# Fitting a minibinder to an Xre-family regulator

How does a small protein grip a surface where charged groups, hydroxyls and aromatic rings lie side by side? Burying a polar group costs it its water, so a binder must balance covering the surface against supplying new partners. The surface here belongs to a bacterial transcriptional regulator of the Xre family, and the binder is a 91-residue minibinder.

Target sequence: MRTREIRQGQTMREDARSRIARHVRRLRVLRGLSQERLAELADLHRTYVGAVERGERNVSVATVERLATALGVDVSELLRPTQPTT

Starting binder: SEEVAPLAEVESFDPEELIENIVRRIRRQVRRYPRALAQIDEEMLEHIADMFRKLSRRQLLRILRRAHRARGNPRAFQRVIWAGVDEAARQ

A model of the two together, with the target as the first chain:
């Protein structure tokens, strides 16, 4: 199902905050981590991780790097364009 | 170092003034204990302030007073701040 923010080609210009939010959540779930456990690994508070995953925070490059390290991926993985496959 | 209003004066503060006072106290603590409080950078502090906007004036006063009492122990100080954030998450 497509979201209402998708119109012409604008789905390819999803902003970095939305990409980070979706990839952090996706990778966290894939690794079987709770938000609390991810926060511990990234040295963040669990409510902050929750806010990031909901797209409510403009994270710094340093914070993106901490999350990527905690998830075992390169920073670029958190910024890859997201494409729905369903 | 950062100046903070005396505790007697904060009784008249509105919630945003209380949050600002708490934020100034946190910055002072981070400066004093940079390794122990390394988790609290400016980005996290912005998040803390946003969470604290969910709290009542009375809850903020309680946090401020507890933070003041814990100011000599960075682990205790951080626990007070995180307890406040957890409380805000339940609002």
């Amino acid at each position: 199902m497509r979201t209402r923010e998708i119109r012409q080609g604008q789905t390819m210009r999803e902003d970095a905050r939305s990409r980070i939010a979706r990839h952090v959540r996706r990778l966290r779930v894939l690794r079987g981590l709770s938000q609390e456990r991810l926060a511990e690994l990234a040295d963040l508070h669990r409510t902050y991780v929750g806010a990031v995953e909901r797209g409510e925070r403009n994270v710094s490059v340093a914070t993106v790097e901490r999350l990527a390290t905690a998830l075992g991926v390169d920073v670029s993985e958190l910024l890859r364009p997201t494409q729905p496959t369903t | 170092s950062e100046e903070v209003a005396p505790l007697a004066e904060v009784e008249s503060f509105d919630p945003e003034e209380l949050i600002e006072n708490i934020v100034r106290r946190i910055r002072r603590q981070v400066r004093r204990y940079p390794r122990a409080l390394a988790q609290i950078d400016e980005e996290m502090l912005e998040h803390i302030a946003d969470m604290f906007r969910k709290l009542s004036r009375r809850q903020l006063l309680r946090i401020l007073r507890r933070a003041h009492r814990a100011r000599g122990n960075p682990r205790a100080f951080q626990r007070v701040i995180w307890a406040g954030v957890d409380e805000a998450a339940r609002q």

Every structure is modelled and every verdict on binding is a prediction from that modelling, with nothing measured. Mutations always refer to the binder and are made on the running best, initially the starting design.

## 1. H47R

What happens when arginine replaces His47 in binder helix 3?

Prediction: H47R is predicted to be severely damaging. His47 lies against target Thr47, Tyr48 and Arg57, hydrogen-bonding to the threonine and the tyrosine's backbone. The mutant cannot be placed reliably; a long cation may sit poorly beside Arg57.

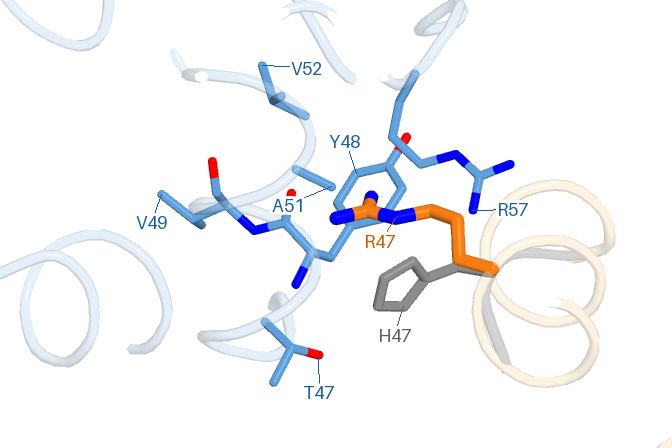
H47R overlaid on the earlier pose, with the old side chain gray, the new one orange, and target residues including Thr47, Tyr48 and Arg57 blue. The close-ups each come from a single predicted structure, whose polar contacts are dashed; the text follows the consensus of the predictions, so the two can differ.

## 2. E43N and D86A

What follows from neutralizing two binder acids?

Prediction: With E43N and D86A, the modelled interaction gets weaker. Binder Glu43 hydrogen-bonds to target Tyr48, Ser60 and Thr63, while Asp86, in helix 5, bonds to target His45 and forms a salt bridge with Arg46. The mutant's placement is uncertain, and either mutation could be responsible.

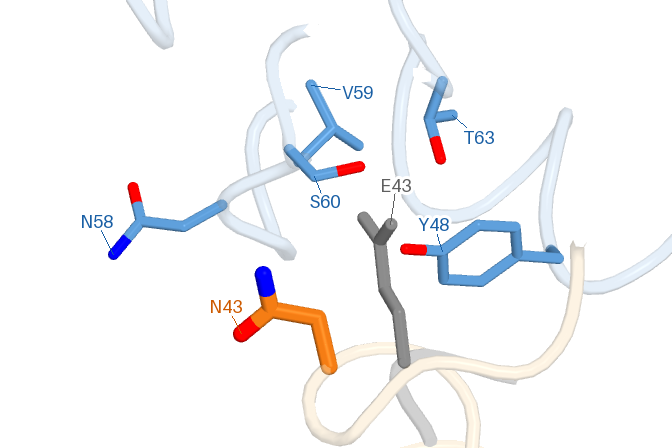
E43N near target Tyr48, Ser60 and Thr63.

## 3. H47V and W82T

How do small, branched side chains compare with two rings?

Prediction: H47V with W82T is predicted to destabilize the complex greatly. The original rings cover target Thr47, Tyr48 and Arg57 (binder His47) and target His45 (binder Trp82). No dependable arrangement emerges, perhaps because the shorter replacements cannot reach these surfaces.

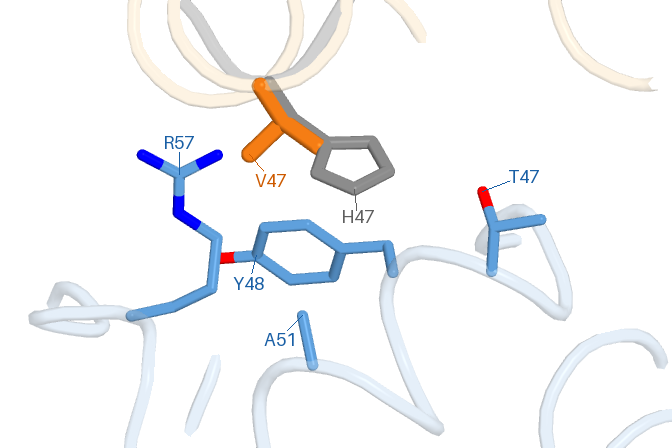
H47V overlaid on the earlier pose beside target Thr47, Tyr48 and Arg57.

## 4. V85H and A89E

What does a more polar helix 5 do?

Prediction: V85H plus A89E is predicted to be damaging. Binder Val85 rests on target His45 and Thr47, while Ala89 only grazes target Arg46 and Thr47. Larger polar groups may crowd this patch, although their contacts are unresolved.

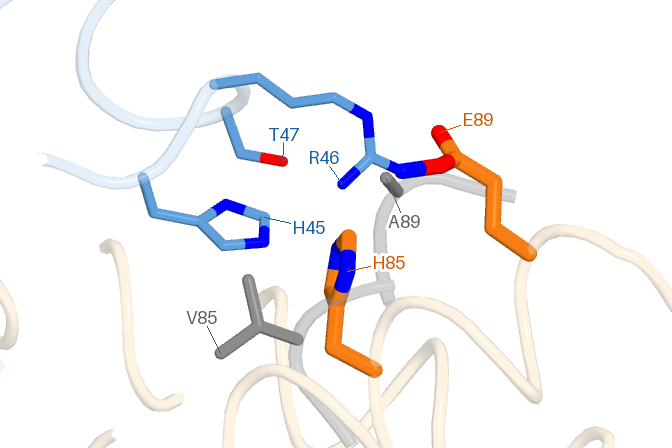
V85H and A89E near target His45, Arg46 and Thr47.

## 5. E43I and D86Y

What if the binder's Glu43 and Asp86 become bulky and uncharged?

Prediction: The modelled interaction gets much weaker with E43I and D86Y. The mutant has no convincing fit. Isoleucine cannot reproduce the side-chain hydrogen bonds around target Ser60, nor tyrosine the salt bridge to target Arg46, so both losses may contribute.

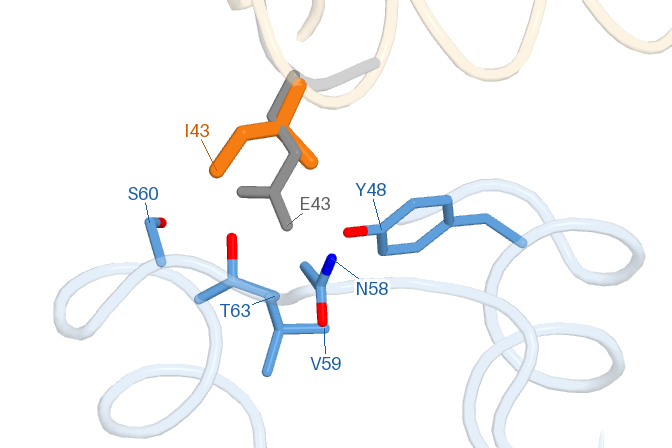
E43I overlaid on the earlier pose near target Tyr48, Ser60 and Thr63.

## 6. E46W and V85Y

How does the interface respond to two added aromatics?

Prediction: E46W with V85Y is predicted to be highly damaging. Binder Glu46 only brushes target Arg57, whereas Val85 already sits against target His45 and Thr47. Crowding is plausible, but there is no trustworthy geometry to confirm it.

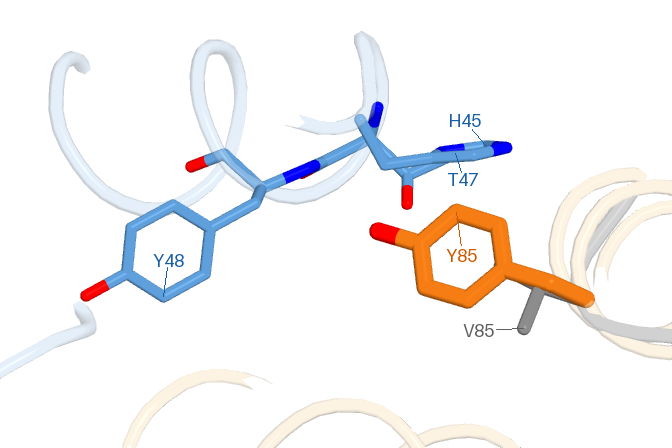
V85Y overlaid on the earlier pose beside target His45, Thr47 and Tyr48.

## 7. H47F

What comes of a nonpolar ring at binder position 47?

Prediction: H47F is predicted to be strongly advantageous, and this mutant becomes the running best. Phe47 gives up histidine's hydrogen bonds but still lies against target Thr47, Tyr48 and Arg57. Its ring probably covers them at a lower cost in shed water. The gain comes despite binder Met51 losing contact with target Thr47, and binder Val85 with target His45.

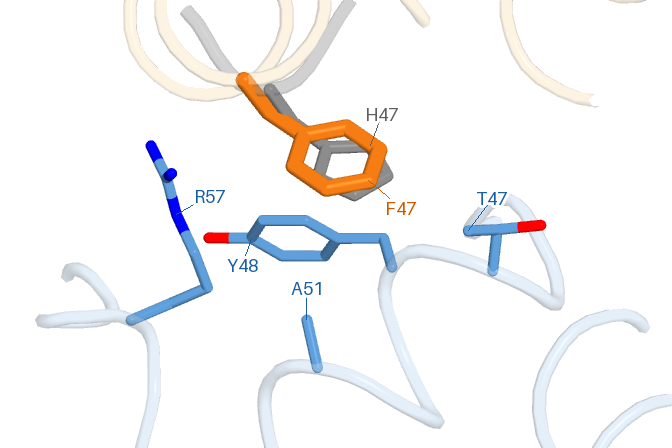
H47F among target Thr47, Tyr48, Ala51 and Arg57.

## 8. E43Q and E46I

What results from removing two charges from helix 3?

Prediction: E43Q and E46I are predicted to stabilize the complex, and both carry forward. Gln43 trades glutamate's hydrogen bonds for contact with target Asn58 and Val59, while Ile46 only skims target Arg57. Binder Asp41, Asp50 and Met51 gain contacts with target Ser60, Arg57 and Thr47, respectively, as binder Gln39 loosens from target Asp43 and Leu44. Neither mutation can be credited alone.

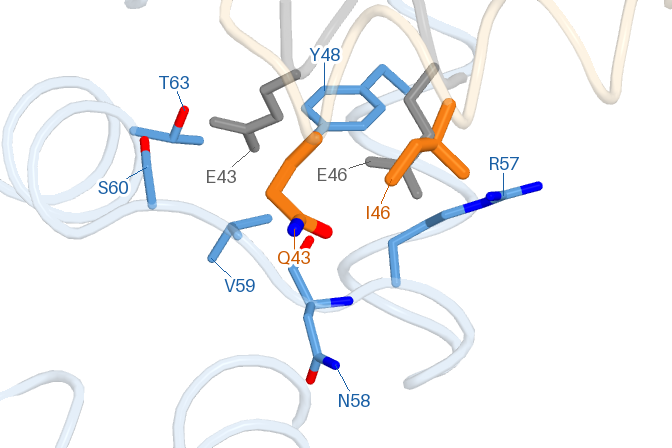
E43Q and E46I near target Arg57, Asn58 and Val59.

## 9. F47L

How does leucine compare with phenylalanine?

Prediction: F47L makes the modelled interaction far weaker. The ring against target Thr47, Tyr48 and Arg57 is gone, and the mutant finds no reliable placement. Since histidine also outperforms arginine here, a flat ring seems to matter beyond hydrophobicity.

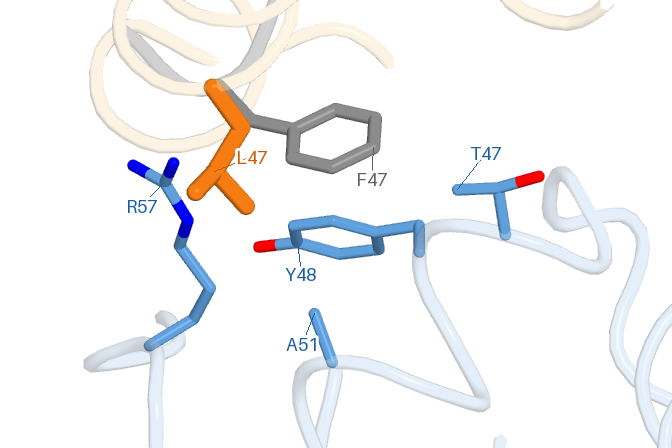
F47L overlaid on the earlier pose beside target Thr47, Tyr48 and Arg57.

## 10. W82S

What happens when binder Trp82 becomes serine?

Prediction: W82S is predicted to destabilize the complex sharply. Ser82 makes a backbone hydrogen bond to target His45, which apparently cannot compensate for losing tryptophan's broad contact with that residue.

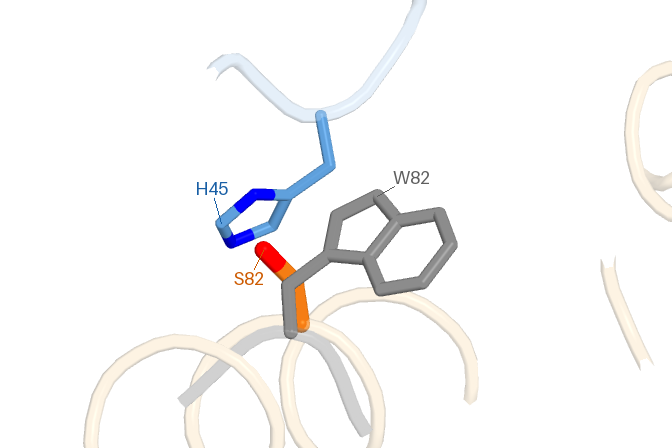
W82S beside target His45.

## 11. Q39S and Q43E

What if a binder loop residue shortens while Glu43 returns?

Prediction: Q39S with Q43E is predicted to be advantageous, giving a new running best. Where Gln39 made only glancing contact, Ser39 hydrogen-bonds to the backbone of target Asp43 and nestles against Asp43 and Arg66. Binder Glu43 now forms a salt bridge with target Arg57, though binder Asp50 stops packing against it. Either mutation may supply the gain.

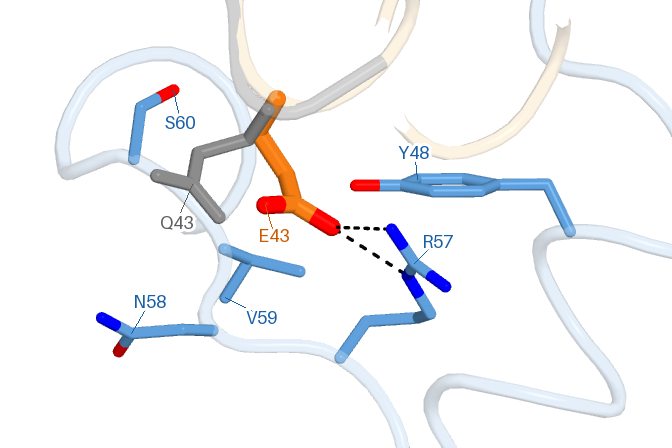
Q43E near target Tyr48, Arg57 and Asn58.

## 12. W82Y

How does a different aromatic fare at binder position 82?

Prediction: W82Y weakens the modelled interaction. Like tryptophan in the running best, tyrosine touches target His45 and makes a backbone hydrogen bond to it, but binder Glu43 loses its bridge to target Arg57. Alongside the serine result, this suggests that the larger ring seats the binder better.

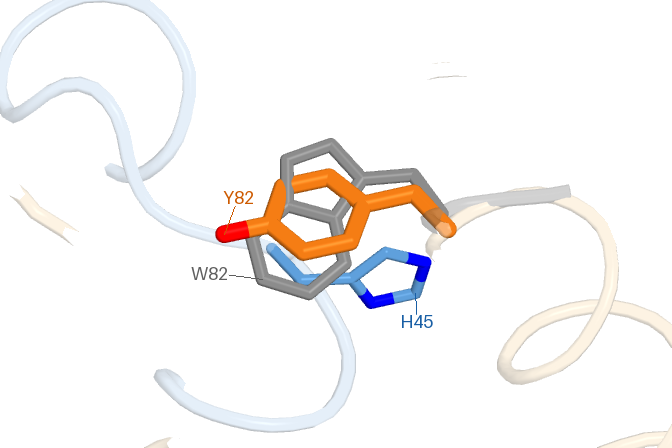
W82Y beside target His45.

## 13. I46V

What does trimming one carbon from binder Ile46 do?

Prediction: I46V is predicted to be very damaging. Both side chains scarcely reach target Arg57, so local contacts do not explain it. Elsewhere, binder Ser39 and Asp41 lose hydrogen bonds to target Asp43 and Ser60, and binder Glu43 engages target Tyr48 and Ser60, suggesting a shifted interface.

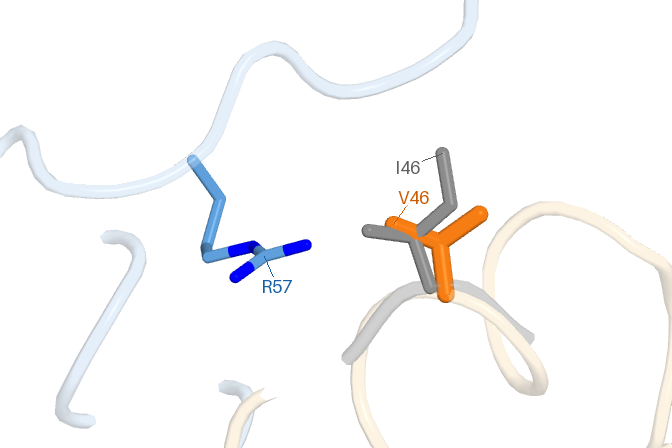
I46V near target Arg57.

## 14. D41T

What follows when threonine replaces Asp41 in the binder's loop?

Prediction: A much weaker modelled interaction follows D41T. Asp41 hydrogen-bonds to target Ser60 and Thr63, whereas Thr41 holds no lasting contact. Binder Ser39 also loses its hydrogen bond and Glu43 its salt bridge, so the carboxylate probably anchors this region.

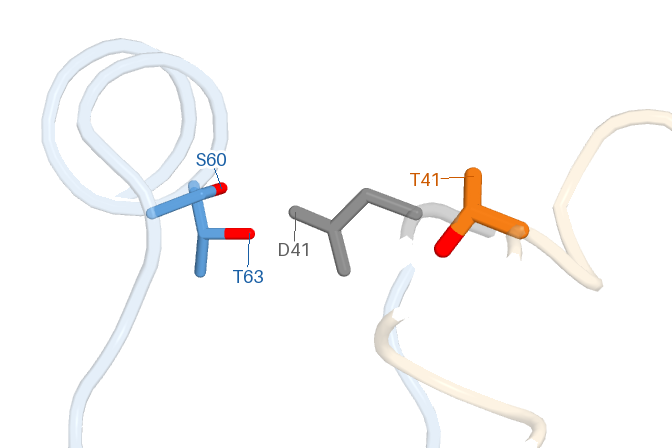
D41T near target Ser60 and Thr63.

## 15. S39Q and W82S

How does restoring binder Gln39 combine with serine at position 82?

Prediction: Together, S39Q and W82S are predicted to destabilize the complex greatly. They remove side chains that meet target Asp43, Arg66 and His45, leaving the binding geometry uncertain. W82S was already damaging alone, so the share due to S39Q is unknown.

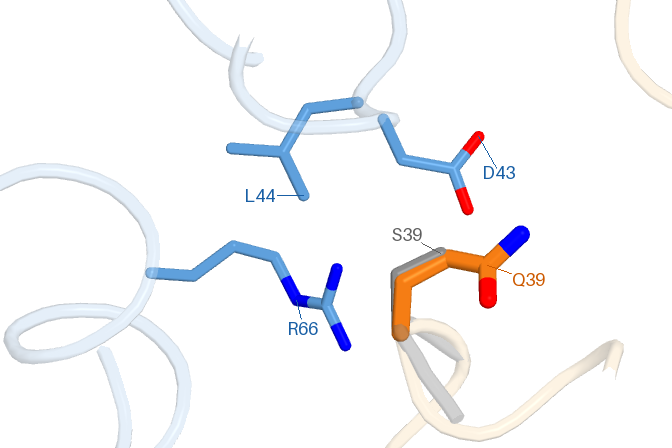
S39Q overlaid on the earlier pose near target Asp43, Leu44 and Arg66.

## 16. M51E

What does a charge do at binder position 51?

Prediction: M51E is predicted to be damaging. Methionine in helix 3 leans on target Thr47, which glutamate hardly contacts. The carboxylate probably prefers water to threonine's methyl group.

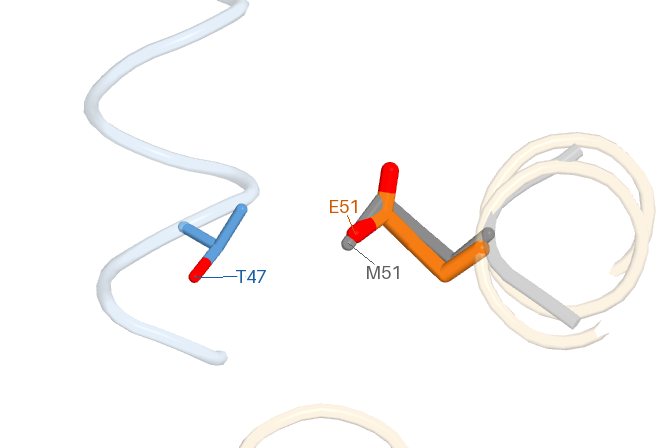
M51E beside target Thr47.

## 17. M44E and F47A

What happens when two helix 3 hydrophobes become glutamate and alanine?

Prediction: With M44E and F47A, the modelled interaction gets far weaker. Binder Met44 and Phe47 both press against target Tyr48, and without them no credible arrangement appears. Losing this nonpolar cover is a likely cause, though the two effects cannot be separated.

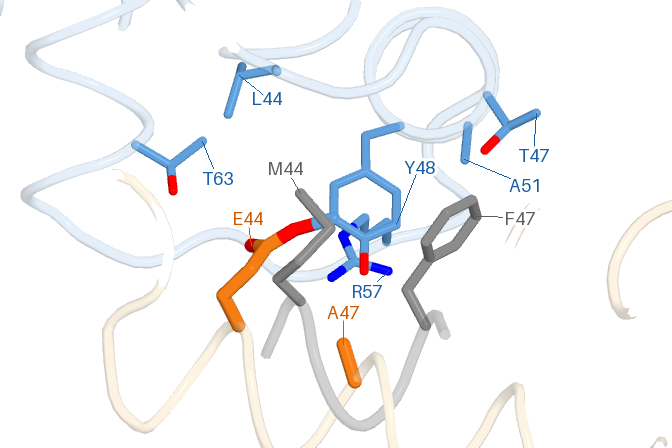
M44E and F47A near target Leu44, Thr47, Tyr48 and Arg57.

## What this target wants

The overall best is mutant 11, which carries Q39S, E46I and H47F and is predicted to bind far better than the starting design.

Final binder: SEEVAPLAEVESFDPEELIENIVRRIRRQVRRYPRALASIDEEMLIFIADMFRKLSRRQLLRILRRAHRARGNPRAFQRVIWAGVDEAARQ

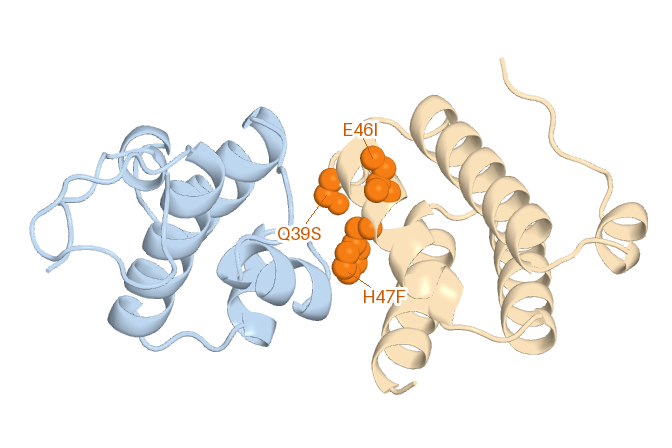
The final complex, with the target pale blue, the binder pale orange and side chains that differ from the start as orange spheres.

The predictions favor a nonpolar aromatic ring at binder position 47, set against target Thr47, Tyr48 and Arg57 and flanked by binder Met44 and Met51. At target His45 they favor binder Trp82, with compact Val85 alongside.

Polar contacts surround this core in the best model. Binder Ser39 meets the backbone of target Asp43, and binder Asp41 bonds to target Ser60 and Thr63. The binder's acids pair with the target's arginines: Glu43 and Asp50 with Arg57, and Asp86 with Arg46. Evidence for binder positions 39, 43, 44, 85 and 86 comes only from paired mutations, and Asp50 is untested.

The predictions argue against nonaromatic residues at binder position 47, smaller ones at 82, an acid at 51 and threonine at 41. They also favor isoleucine over valine at 46, a position that can matter despite little direct contact.